# Tuning a nanobody against dihydropteroate synthase

The surface covered by this nanobody was a mostly helical patch on dihydropteroate synthase from Thermoanaerobacteraceae, an enzyme of folate biosynthesis. Lysines lined one stretch, glutamates clustered along another, and a few leucines formed an oily spot among the charges.

Target sequence: MKSEILKIDNLSEAKNELKKLNIEDVSVAIMASKAVFCVIKLKDVHPAAANIIKQEMLALGGEAAVERGCINMSIEKSQVVIMGTLKQYLKLLSKLKMQSGYFGLDIVIKEISEKIEPLLN

Starting nanobody: EVQLVESGGGLVQPGGSLRLSCAASGFRIDLYLMSWVRQAPGKGLEWIGRITVTGRIYYNPSLKSLVTISRDNSKNTLYLQMNSLRAEDTATYYCARQDLYNYISGNGFDIWGQGTTVTVSS

All three binding loops reached this surface. CDR1 lay against the target's Lys97, Asp106 and Lys110, CDR2 gathered around Glu114 and Glu117, and CDR3 covered Leu11, Leu90 and Leu120 while also touching the helix that carried Ser94 and Lys97.

Each candidate below was made by mutating the best design so far. The structures and binding effects, however plausible, were all computed rather than measured.

## 1. R56Y+I104V

The nanobody's Arg56, in CDR2, formed salt bridges with the target's Glu114 and Glu117 and rested on Pro118. Ile104, in CDR3, touched the target's Leu11, Leu90 and Leu120. Predicted affinity after R56Y+I104V was about unchanged, and the starting design stayed.

Tyr56 made no lasting contact, Val104 lost Leu11, and the nanobody's Thr52 stopped packing against Glu117. The contacts did not explain why these losses cost so little.

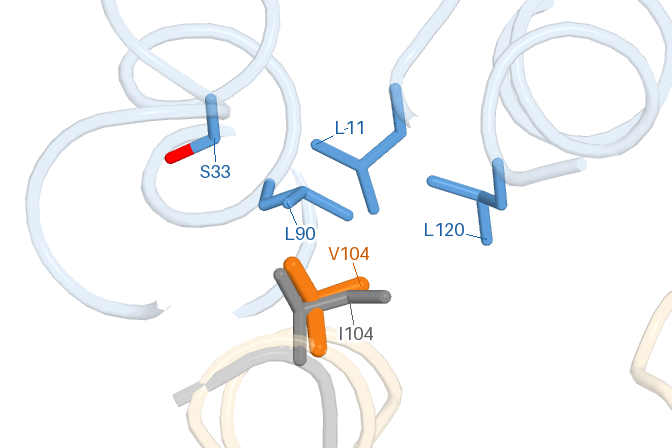
I104V, with the old side chain in gray, the new one in orange, and the target's Leu11, Ser33, Leu90 and Leu120 in blue. In every panel, a dashed line is a polar contact in that particular model; some don't hold up in repeat predictions, and the text doesn't count them.

## 2. R28N+L31Q

In CDR1, Arg28 paired with the target's Asp106 but also sat near the like charge of Lys110. Leu31 leaned on the target's Lys97 and hydrogen-bonded to it through the backbone. Against the starting design, R28N+L31Q was predicted to lose on binding and was dropped.

The candidate could not be placed reliably on the target. Giving up a salt bridge and making a nonpolar contact polar could each have contributed.

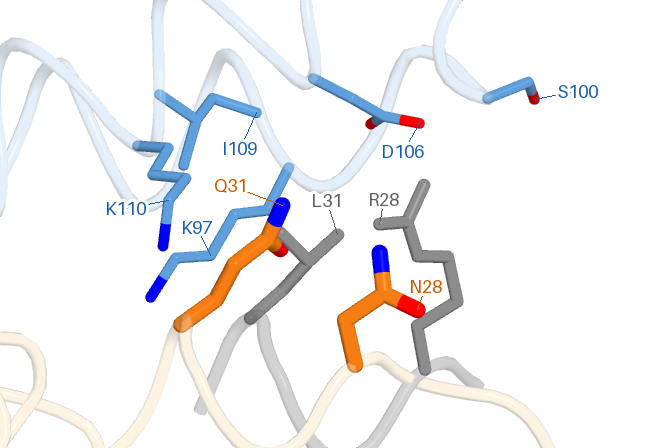
R28N+L31Q beside target residues including Lys97, Asp106 and Lys110.

## 3. Y32I+R56K

Tyr32, in CDR1, lay against the target's Lys97, while CDR2's Arg56 bridged Glu114 and Glu117. Built into the starting design, Y32I+R56K greatly loosened predicted binding and was discarded.

No dependable binding geometry emerged. Isoleucine lacks tyrosine's flat face, and lysine keeps arginine's charge but is less able to span two carboxylates. Either change may have mattered.

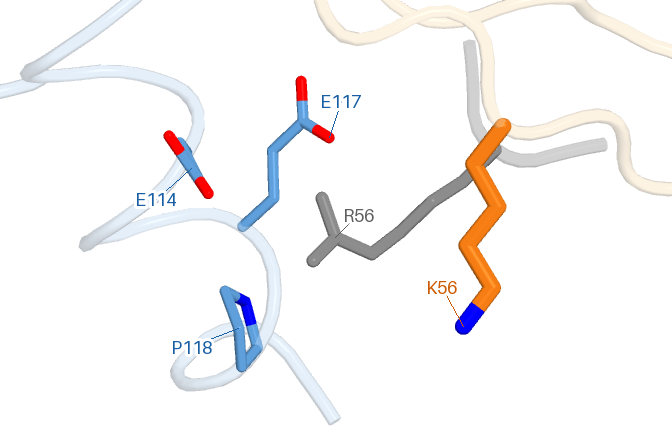
R56K with the target's Glu114, Glu117 and Pro118.

## 4. Y32W

This mutation enlarged the ring of the nanobody's Tyr32, whose one target partner was Lys97. Computed affinity went up, and Y32W became part of the best design so far.

Trp32 touched the same lysine and found no new partner. Its broader, electron-rich indole probably made a better cover for the lysine's hydrocarbon stem or positive tip.

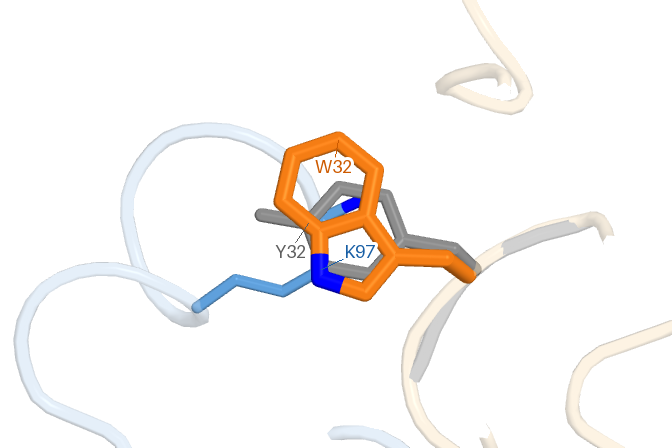
Y32W next to the target's Lys97.

## 5. Y58L+D99F

Tyr58, in CDR2, only grazed the target's Asn121. Asp99, in CDR3, made a hydrogen bond to the target's Ser94 and a salt bridge with Lys97. Predicted affinity after Y58L+D99F was sharply reduced, and neither mutation was kept.

The modelled complex was too uncertain to read. Phenylalanine can supply neither of aspartate's polar interactions, which made D99F the likelier cause, though this pair could not establish that.

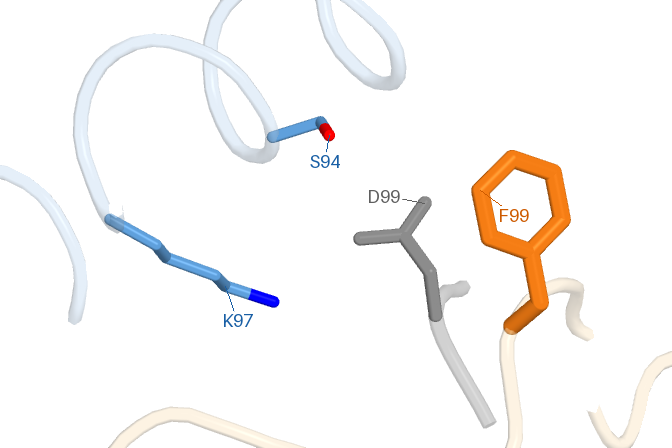
D99F with the target's Ser94 and Lys97.

## 6. D99K

Here the nanobody's Asp99, partner to Ser94 and Lys97 on the target, had its charge reversed. Against the best design so far, D99K lost heavily on predicted binding, so the aspartate stayed.

There was no trustworthy pose to inspect. Lysine presumably replaced an attraction to Lys97 with a repulsion.

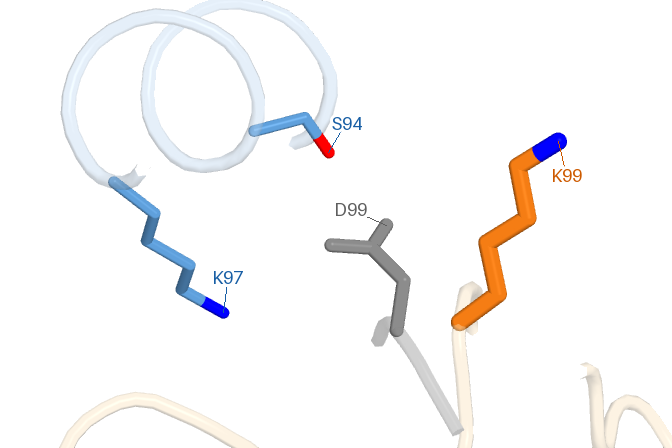
D99K with the target's Ser94 and Lys97.

## 7. D99H

Histidine, mostly neutral and able to form hydrogen bonds, replaced the same aspartate opposite the target's Ser94 and Lys97. Introduced into the best design so far, D99H greatly weakened modelled binding and was rejected.

Its placement was again uncertain. Since a largely uncharged residue also fared badly, repulsion alone seemed an incomplete explanation. The small, negative carboxylate itself probably mattered.

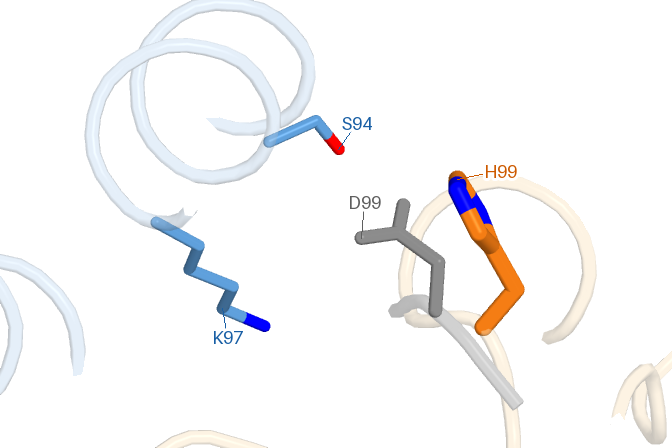
D99H with the target's Ser94 and Lys97.

## 8. T52Y+T54K

Both CDR2 threonines touched the target's Glu117 and hydrogen-bonded to it. Thr54 added a backbone hydrogen bond to that glutamate and nestled against Ser113 and Glu114. The affinity prediction for T52Y+T54K came back far lower, and the pair was set aside.

No clear pose was found. Although a lysine near glutamates looks attractive, these larger side chains may have crowded a loop that lay close against the helix.

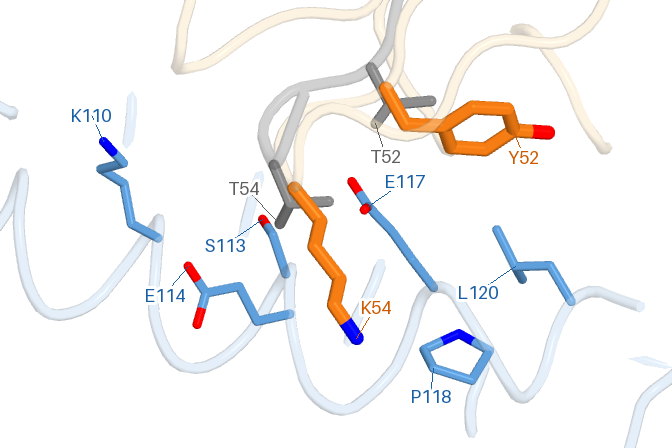
T52Y+T54K among target residues including Ser113, Glu114 and Glu117.

## 9. R56Y

The nanobody's Arg56, which contacted the target's Glu114, Glu117 and Pro118, now became tyrosine with no accompanying mutation. Expected affinity after R56Y was reduced, and arginine was retained.

Tyr56 merely brushed Glu117. A new contact between the nanobody's Leu31 and the target's Lys110 apparently could not repay the lost salt bridges. The tie in candidate 1 hinted that I104V had offset this cost, although that candidate also lacked Trp32.

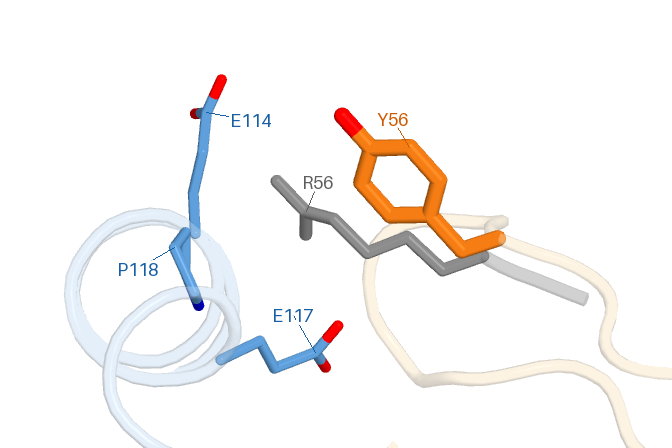
R56Y with the target's Glu114, Glu117 and Pro118.

## 10. T54Y

This mutation put an aromatic ring in place of CDR2's Thr54, which fitted against the target's Ser113, Glu114 and Glu117. Compared with the best design so far, T54Y was predicted to bind far more weakly and went no further.

The candidate had no convincing position on the target. Tyrosine also carries a hydroxyl, so excess bulk was a plausible cause, consistent with the earlier pair containing Lys54.

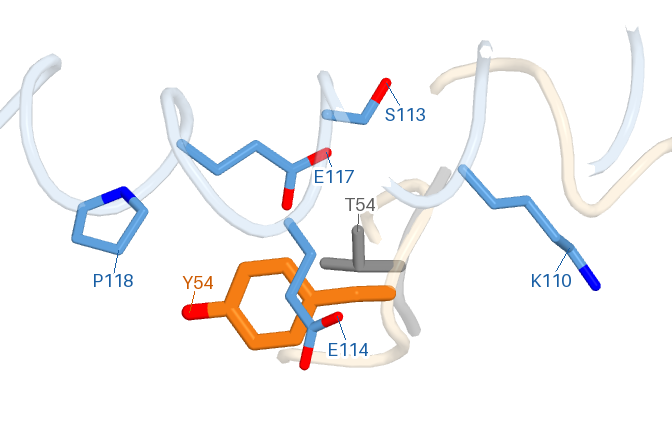
T54Y near target residues including Ser113, Glu114 and Glu117.

## 11. D99I+Y101I

In CDR3, Asp99 held the target's Ser94 and Lys97, while Tyr101 spread across Lys87, Leu90 and Lys91. Engineered into the best design so far, D99I+Y101I severely loosened predicted binding and was not carried forward.

The new contacts could not be assigned with confidence. Losing Asp99 might have been enough, given the single mutations there, so the importance of Tyr101 remained open.

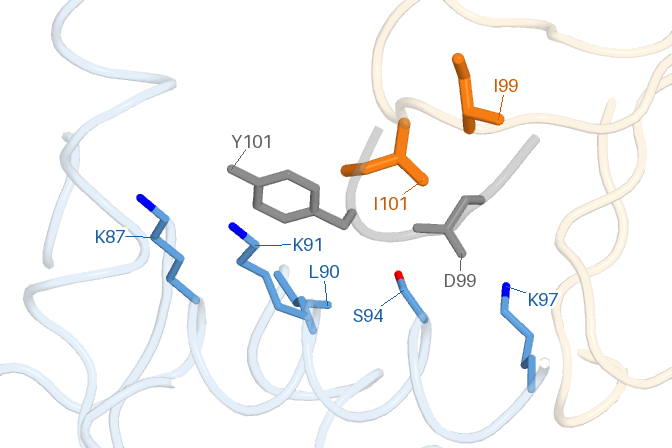
D99I+Y101I, laid onto the earlier design's pose, with the target's Lys87, Leu90, Lys91, Ser94 and Lys97.

## 12. V53I+T54A

In the best design so far, CDR2's Val53 touched the target's Ser113, and Thr54 touched Ser113, Glu114 and Glu117. Both hydrogen-bonded to Glu117 through the backbone, and Thr54 did so through its hydroxyl too. Computed affinity rose with V53I+T54A, and both mutations joined Y32W.

Ile53 reached Lys110 as well as Ser113. Ala54 lost the hydroxyl's bond and packed only against Glu114, but both backbone bonds survived. The longer reach at 53, an easier fit at 54, or both could have produced the gain. The hydroxyl was evidently dispensable here, supporting size as the trouble with tyrosine and perhaps lysine.

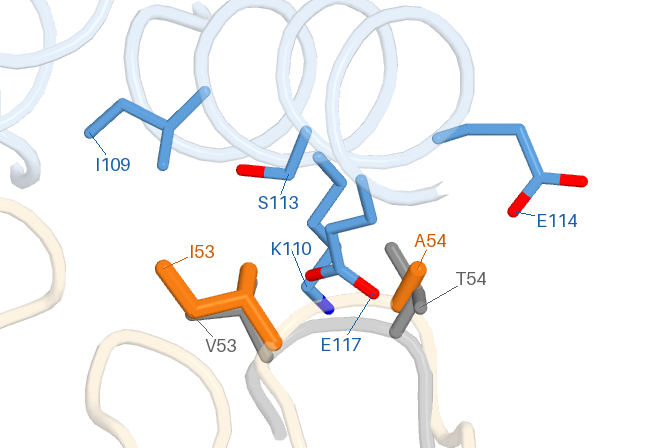
V53I+T54A with target residues including Lys110, Ser113, Glu114 and Glu117.

## 13. W32R

The nanobody's Trp32, lying against the target's Lys97, was exchanged for arginine. Modelled affinity after W32R was greatly reduced, so tryptophan stayed.

Arg32 placed a positive charge close to Lys97, and the packing disappeared. Repulsion and the loss of the aromatic face likely acted together.

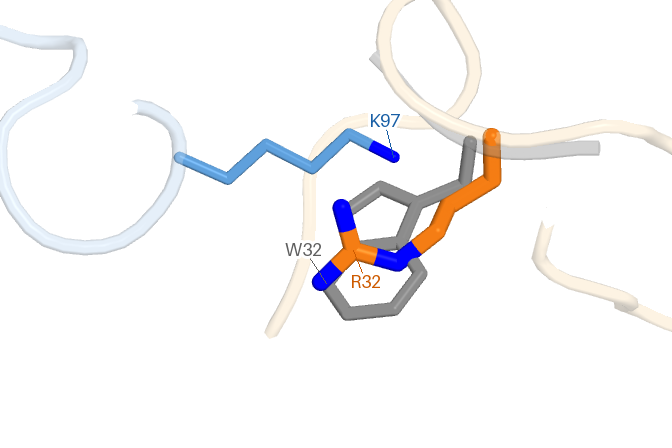
W32R next to the target's Lys97.

## 14. N102D+I104V

In CDR3, Asn102 had no persistent target contact, while Ile104 sat on the target's Leu11, Leu90 and Leu120. Against the best design so far, N102D+I104V won on predicted binding, and both mutations were adopted.

Asp102 had no regular partner either, and Val104 kept only Leu90 and Leu120, so the contacts did not explain the gain. An extra negative charge might have attracted the target's lysines from a distance, or valine might have fitted better, as candidates 1 and 9 hinted. Neither mutation was tested alone.

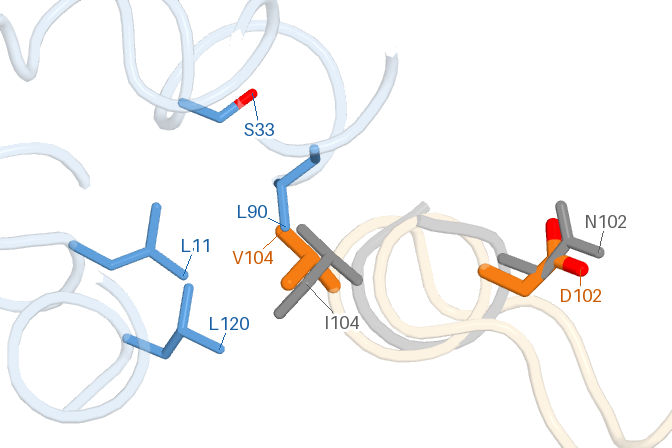
N102D+I104V with the target's Leu11, Ser33, Leu90 and Leu120.

## 15. R28Q+Y58H

CDR1's Arg28 formed a salt bridge with the target's Asp106 close to Lys110, and CDR2's Tyr58 skimmed Asn121. Added to the best design so far, R28Q+Y58H roughly preserved predicted binding but was not adopted.

Gln28 lightly touched the target's Ser100 and Asp106, and His58 made no consistent contact. The nanobody's Leu31 gained packing against Asp106 and Lys110. That packing, along with relief from the repulsion at Lys110, may have balanced the lost salt bridge.

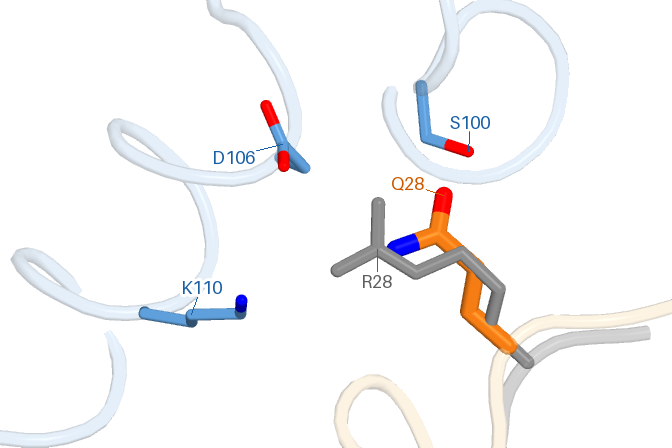
R28Q with the target's Ser100, Asp106 and Lys110.

## The best design

The overall best was candidate 14, carrying Y32W+V53I+T54A+N102D+I104V. It was predicted to bind far better than the starting nanobody, and its interface was modelled with confidence.

Final sequence: EVQLVESGGGLVQPGGSLRLSCAASGFRIDLWLMSWVRQAPGKGLEWIGRITIAGRIYYNPSLKSLVTISRDNSKNTLYLQMNSLRAEDTATYYCARQDLYDYVSGNGFDIWGQGTTVTVSS

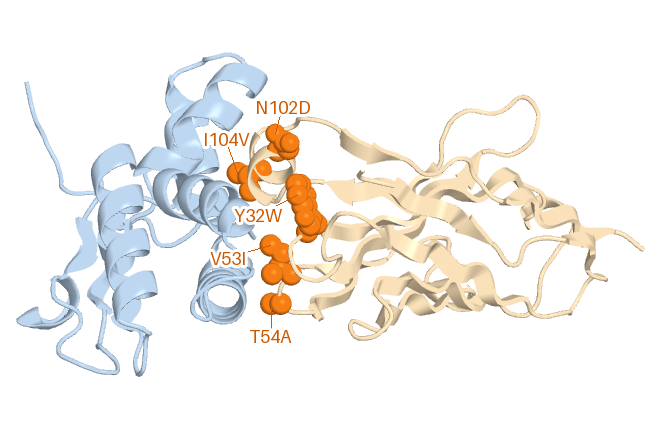
The whole final complex, with the target in pale blue, the nanobody in pale orange, and side chains that differ from the start as orange spheres.

## What this target wants from a binder

The predictions favored meeting the target's Lys97 with both an acid and an aromatic ring: aspartate at nanobody position 99, which also bonded to Ser94, and tryptophan at 32. Around the target's Glu114 and Glu117, they favored arginine at 56 and a close-fitting CDR2, with Thr52 retained, isoleucine at 53 paired with a small residue at 54, and the backbone hydrogen bonds intact.

The best design covered the target's leucine patch with Leu100, Tyr101 and Val104 and carried an acid at 102, though their separate contributions were untested. So was that of its Asp30, which paired with the target's Lys110. Nanobody positions 28 and 58 looked more forgiving, at least with Leu31 in place.

The predictions argued against replacing the nanobody's Asp99, setting a positive charge beside the target's Lys97, giving up the salt bridges of Arg56, or putting a bulky side chain at position 54.